User: The target is a PD-(D/E)XK nuclease superfamily protein from Halanaerobium: MTEYEIVEDCYTKLLNMDNIKEVHLEIPYMSKVIDMVIIENNSRIITIEFKLQNWRKALNQAKVHKYGADEAYICMPEPKQGFKEEFIELLKKKGIGLFKYDSKQKIPFEKIVDARKEANRWQPRIDLLKEMITKVKLAAQENEIAAV

The starting design is a 94-residue minibinder: GVSPRDARFLRELLKRIASQLAKMGREDLMVEFVREYYKNKARVYREVTNLESVGEVMAELAKAVAERYGAEYVLPDLYKVVREFVEEKRREMQ

Predicted structure:
Amino acid sequence: MTEYEIVEDCYTKLLNMDNIKEVHLEIPYMSKVIDMVIIENNSRIITIEFKLQNWRKALNQAKVHKYGADEAYICMPEPKQGFKEEFIELLKKKGIGLFKYDSKQKIPFEKIVDARKEANRWQPRIDLLKEMITKVKLAAQENEIAAV
Amino acid sequence: GVSPRDARFLRELLKRIASQLAKMGREDLMVEFVREYYKNKARVYREVTNLESVGEVMAELAKAVAERYGAEYVLPDLYKVVREFVEEKRREMQ
């Protein structure tokens, strides 16, 4: 099972959920490429960084997402020994959430740690994330028109 | 069409090229490369038939963006990223 198989499974399942307005992959933001951005019907923006095992790398990547998103998450399958206490403590300290991935579920992940909404948000950074989503979406639309 | 495996290779290589551009101080080109990929996704999916063509097509998109913005100096590093990616994945498939 690869990281990108998890992303594909989640993408497909999320598009079938009633409370999800949009799901975007590979959005460039502040020198990073965000794995997945979810826009809910209530306009909340949620980011997810996917990893199989390297939670330290995932944590460092997700920190940047907090500047533009309402909530930032890491999504991982649960290790055989469970998630390390150090990891859970760092997530809570930094306000980054955690989803446990489970391929057997219709809803592909379960929230283990809540994300904190207000950490270091600033309107220009929120606007930048929305701009990047729009730019990628418009490029995709141009492809559909050009293909006709 | 593109196989699910090759589609995943494309997404992974997209991130590596974009990240290299950001590392070189060219966030503007990072954004334009991601946009170029999505603008051409249908053509990319038609042209990619294997790991080697994943590398070739993505290198062509990188070249197009670099040339459009007069930034061809980034291409040696981007071609290295592509070459190393293909070599890495080829080894993993064996």

Where do they meet?

Expert: Two binder helices lie across a surface of target helices, strands and loops. The first reaches target Y4, E26, S31, V33 and D35. The second runs from target S31 and P28 past L25 and E26, and along the helical stretch from M132 to N143. The structures are computed, so every effect on binding is a prediction rather than a measurement.

User: Does a candidate with E12→W and M30→N stick better to the target?

Expert: No, predicted binding is far worse. In the starting design, binder M30 on the second helix rests against target S31, while E12 on the first has no steady partner. The candidate cannot be placed reliably on the target, so its contacts are unknown, and neither replacement can be blamed alone.

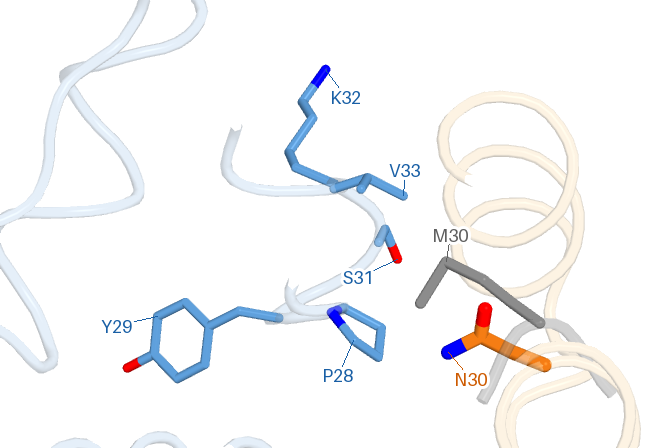
M30→N is overlaid on the earlier design's pose, with the old side chain gray, the new one orange, and target residues including P28 and S31 blue. Dashes in these pictures mark polar contacts in a single prediction; the description keeps to bonds found in a majority of the models.

User: Does M30→L alone leave binding unchanged?

Expert: No, predicted binding goes down from the starting design. Methionine lies against target S31, whereas leucine yields no dependable arrangement. Both are hydrophobic, so this spot may prefer methionine's flexible, unbranched shape.

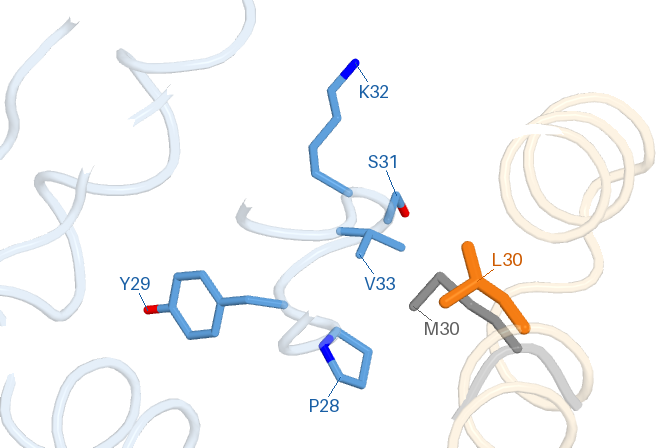
M30→L is shown near target P28, Y29 and S31.

User: Good or bad for binding: Y38→S with K41→Q?

Expert: Bad, with weaker predicted binding than the starting design. On the second helix, binder Y38 hydrogen-bonds to target E26 and the L25 backbone and leans on V136 and A140, while binder K41 only grazes target N143. The candidate's placement is uncertain. Serine may be too short to stand in for the ring, though the pair does not isolate that effect.

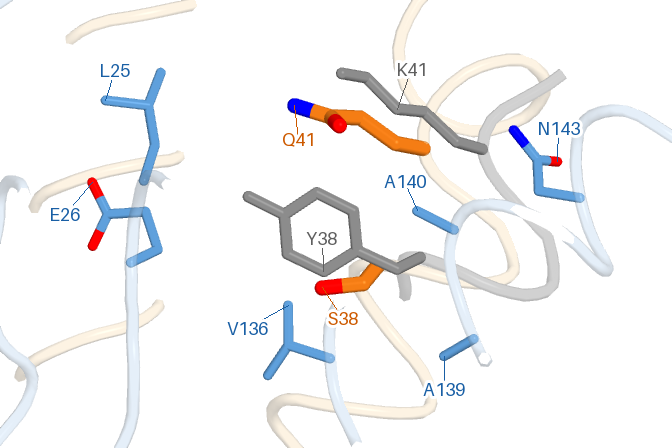
Y38→S and K41→Q are shown with target L25, E26, V136 and N143.

User: What does Y38→H do to binding?

Expert: It greatly strengthens predicted binding, making this the best design so far. Histidine hydrogen-bonds to the backbones of both target L25 and E26 and nestles against E26 and V136, giving up tyrosine's contact with A140. The smaller polar ring may fit this strand better.

Elsewhere, binder P4 meets target E5, binder E27 meets target M30, and binder K41 forms a salt bridge with target E26, while binder K15 leaves target V33. H38 is carried forward.

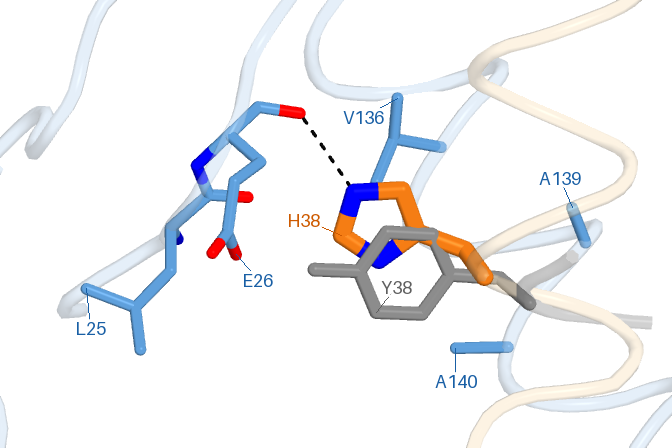
Y38→H is shown with target L25, E26, V136 and A140.

User: Suppose someone swaps in V34→K. Is that an upgrade?

Expert: No, it is a large predicted downgrade from the H38 design. Binder V34, on the second helix, sits against target P28, and with lysine no trustworthy complex emerges. A long, charged side chain probably suits the nonpolar proline ring poorly.

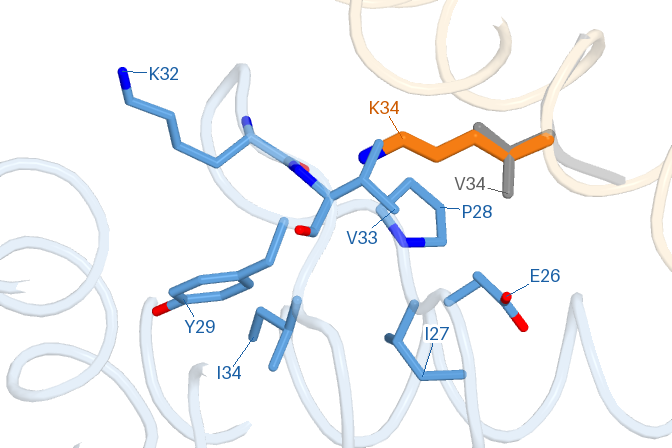
V34→K is overlaid on the earlier design's pose near target E26, P28 and V33.

User: Do H38→M and K39→F make the binder hold on more tightly?

Expert: No, modelled binding is far worse. Methionine still touches target V136 but loses histidine's hydrogen bonds to the L25 and E26 backbones. Next door, phenylalanine lies against target E142 and N143 but cannot form lysine's salt bridge with E142. Binder E27 also loses its contacts with target M30 and the S31 backbone, and binder K41 its bridge to target E26. Lost polar interactions plausibly explain the drop, though each replacement's share is unknown.

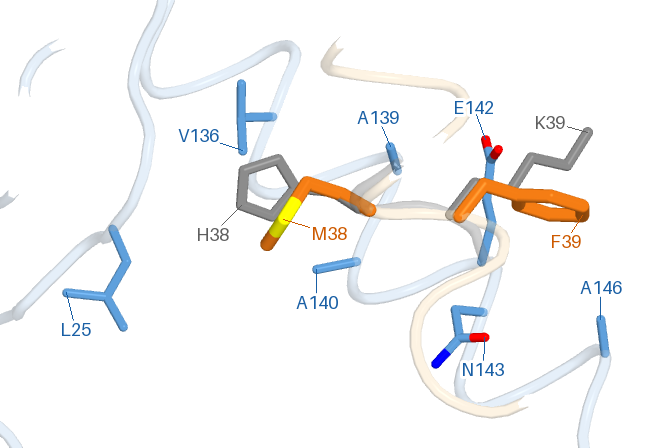
H38→M and K39→F are shown with target L25, V136, E142 and N143.

User: Does binding stay the same with R11→D and K39→E?

Expert: No, it falls steeply in the prediction. In the best design so far, R11 on the first helix forms salt bridges with target E3 and D35, despite lying near target K51, and binder K39 pairs with target E142. The candidate has no reliable placement, but both replacements put negative charge where acidic partners wait, so repulsion is a likely cause.

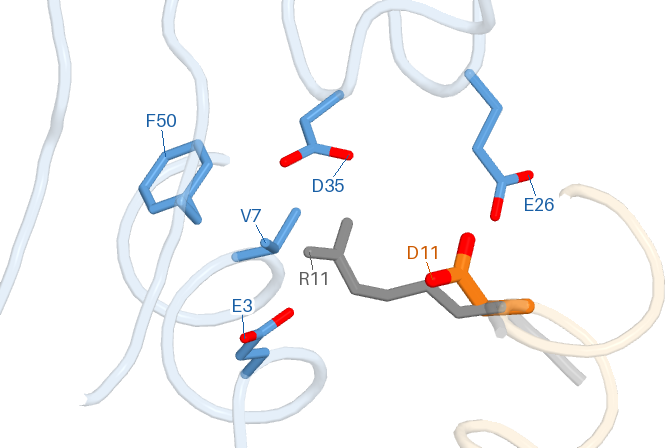
R11→D is shown with target E3, E26, D35 and F50.

User: Is E27→Y with M30→D good or bad for binding?

Expert: Bad, by a wide predicted margin. Binder E27, early in the second helix, touches target M30 and hydrogen-bonds to S31, while binder M30 rests on target P28 and S31. Both new side chains merely brush S31, although binder K15 regains target V33. Aspartate seems a poor substitute for methionine beside a proline, consistent with the earlier losses at position 30, but tyrosine may contribute too.

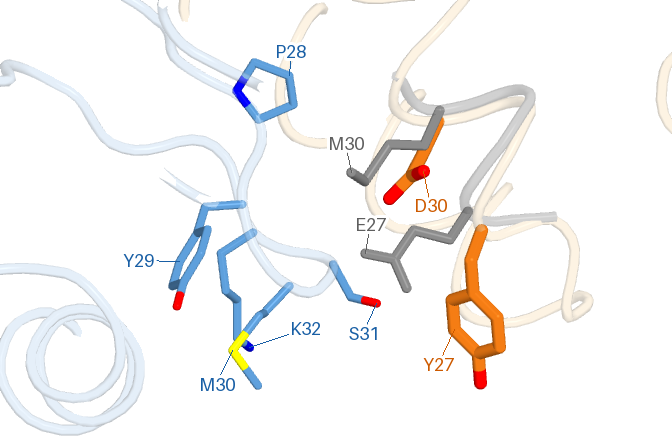
Binder M30→D and E27→Y are shown with target P28, M30 and S31.

User: What happens to binding with P4→N and A18→L?

Expert: It is predicted to weaken sharply. On the first helix, binder P4 contacts target E5, and binder A18 only skims target V33. The candidate settles into no convincing position. Asparagine could disturb the start of the helix, or leucine could crowd the interface, but the contacts do not settle the cause.

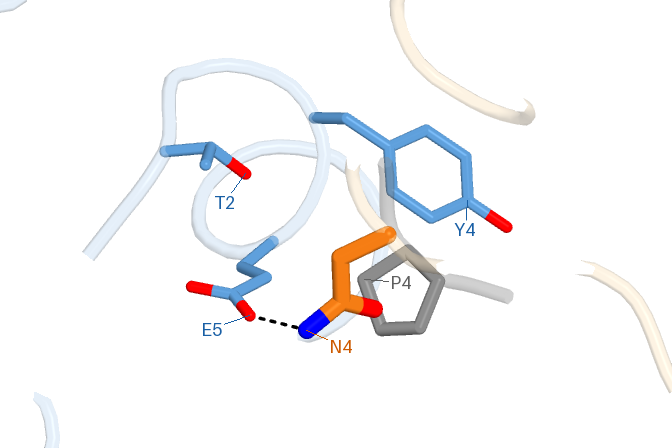
P4→N is shown with target T2, Y4 and E5.

User: Would swapping in R8→Q and K39→R be an upgrade?

Expert: Yes, a large predicted upgrade. On the first helix, binder R8 touches only target T2, whereas glutamine lies along T2, E3 and Y4 and hydrogen-bonds to the E3 and Y4 backbones. Binder R39 keeps lysine's contacts with target A139 and E142, including the salt bridge, and binder R11 gains a hydrogen bond to the target F50 backbone.

Glutamine's amide can both donate and accept hydrogen bonds, which may suit exposed backbone, but the gain belongs to the pair. Q8 and R39 join H38 in the best design so far.

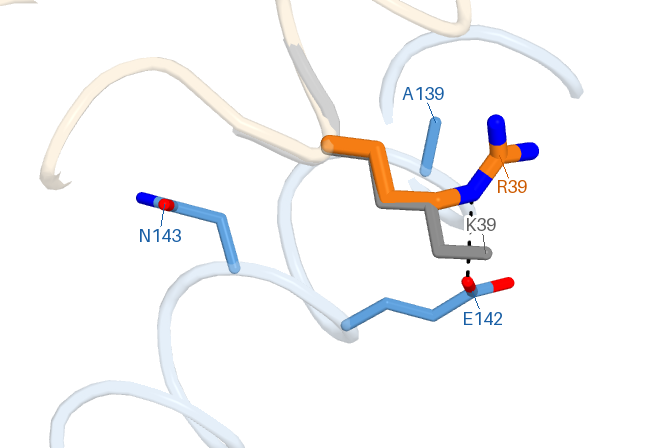
K39→R is shown with target A139, E142 and N143.

User: Does R35→G make that design stick better?

Expert: No, predicted binding stays roughly where it is, so R35 remains. This second-helix arginine lies against target K135 and hydrogen-bonds to its backbone, while glycine hardly reaches target A139. Binder E32 gains a salt bridge with target K135, and binder H38 settles against target E26, which may offset the loss.

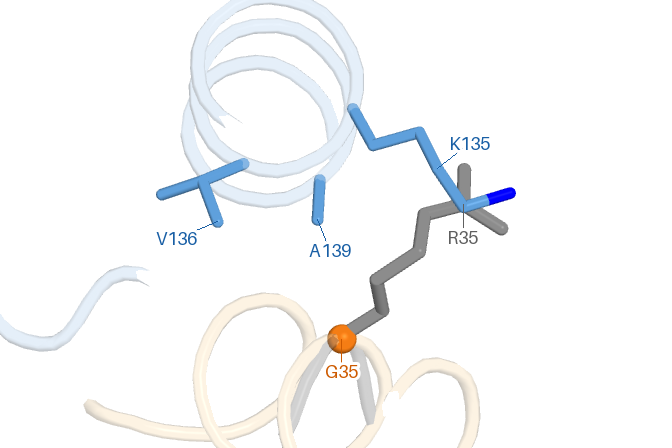
R35→G is shown with target K135, V136 and A139.

User: Does K41→R leave binding unchanged?

Expert: Yes, it is essentially unchanged in the prediction, and K41 stays. Arginine keeps the hydrogen bond from the binder's backbone to target N143 but lacks lysine's salt bridge with target E26. That bridge apparently adds little.

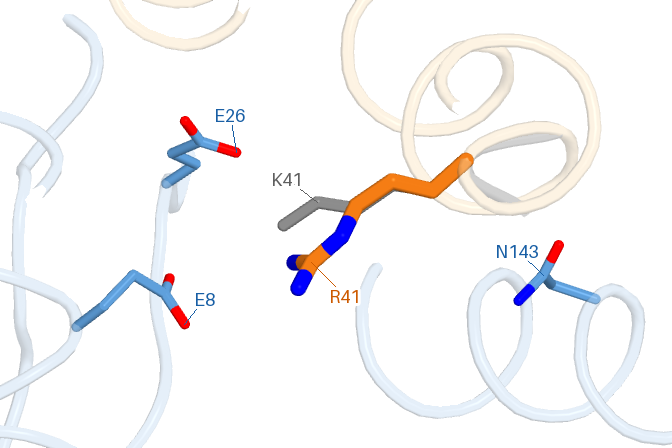
K41→R is shown with target E8, E26 and N143.

User: Good or bad for binding: E27→M?

Expert: Neither, as computed binding is about level, and the replacement is not kept. Methionine preserves glutamate's contact with target M30 and S31 but drops the hydrogen bonds to their backbones. This loop does not seem to need a charged partner at binder position 27.

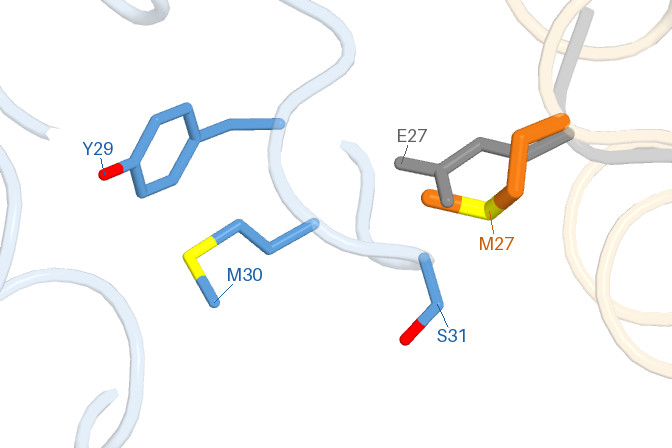
E27→M is shown with target Y29, M30 and S31.

User: What do A7→V and E27→Q do to binding?

Expert: Nothing notable; predicted binding holds steady, and neither is carried forward. On the first helix, valine rests on target Y4 as alanine does. Glutamine hydrogen-bonds to target S31 in place of glutamate's broader contact with that loop.

Binder P4 gains contact with target Y4, while binder Q8 loses its bond to the target E3 backbone. Binder R11 trades its bond to target F50 for a salt bridge with E26 and moves clear of the positive K51. These shifts may cancel out.

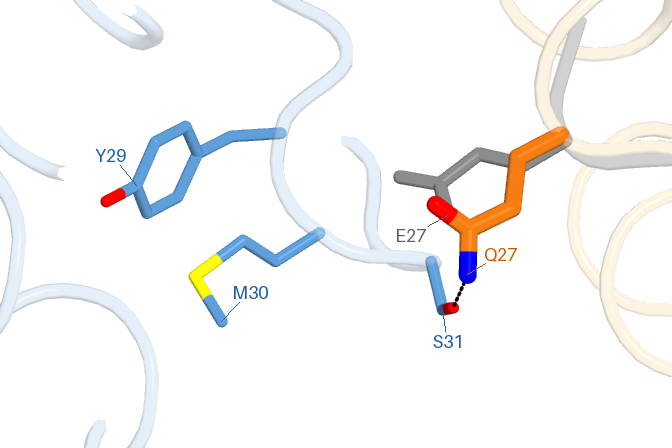
E27→Q is shown with target Y29, M30 and S31.

User: Suppose E27→T goes in. Is that an upgrade?

Expert: No, the prediction is more of a wash, and E27 stays. The shorter threonine makes no lasting contact where glutamate reaches target M30 and S31, and the backbone of binder K41 loses its hydrogen bond to target N143. These contacts therefore look dispensable.

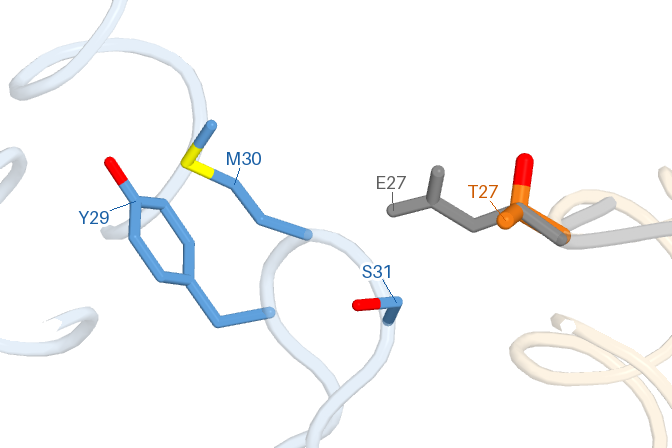
E27→T is shown with target Y29, M30 and S31.

User: Does a candidate with A7→M and K41→M bind better?

Expert: No, expected binding is about the same, so neither replacement is kept. Binder M7 lies against target Y4 just as alanine does, while M41 gives up lysine's links to target E26 and N143. Both positions seem tolerant, although opposing effects could be hidden within the pair.

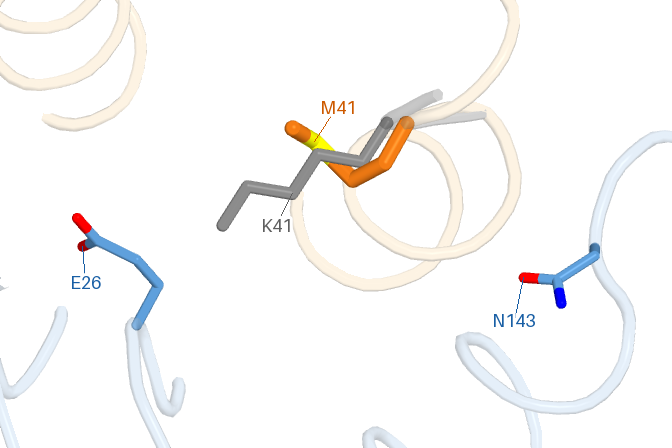
K41→M is shown with target E26 and N143.

User: Which design comes out best overall?

Expert: The one carrying R8→Q, Y38→H and K39→R, predicted to bind far better than the start and with a confidently modelled interface: GVSPRDAQFLRELLKRIASQLAKMGREDLMVEFVREYHRNKARVYREVTNLESVGEVMAELAKAVAERYGAEYVLPDLYKVVREFVEEKRREMQ

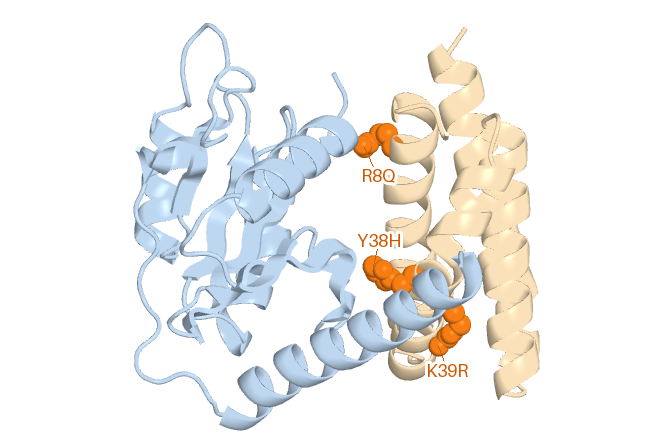
The whole final complex shows the target in pale blue and the binder in pale orange, with side chains that differ from the start as orange spheres.

User: What does this target want from a binder?

Expert: On the binder's second helix, the predictions favor histidine at 38, a compact polar ring that bonds to the backbone of target L25 and E26. It is the only gain traced to a single replacement. They also favor nonpolar side chains against target P28, with methionine at 30 and valine at 34.

Paired replacements give less direct support for glutamine at binder position 8, along the backbone of target E3 and Y4, and for positive charge at 11 and 39, facing target E3 and D35 on one side and E142 on the other. Binder positions 7, 27, 35 and 41 accept some changes with little predicted effect, so a visible contact is not always an important one.

The predictions argue against reversing the charges at 11 and 39 together, putting lysine at 34, or replacing methionine at 30, even with leucine. They also suggest avoiding side chains at 38 that cannot reach and hydrogen-bond to the target's strand.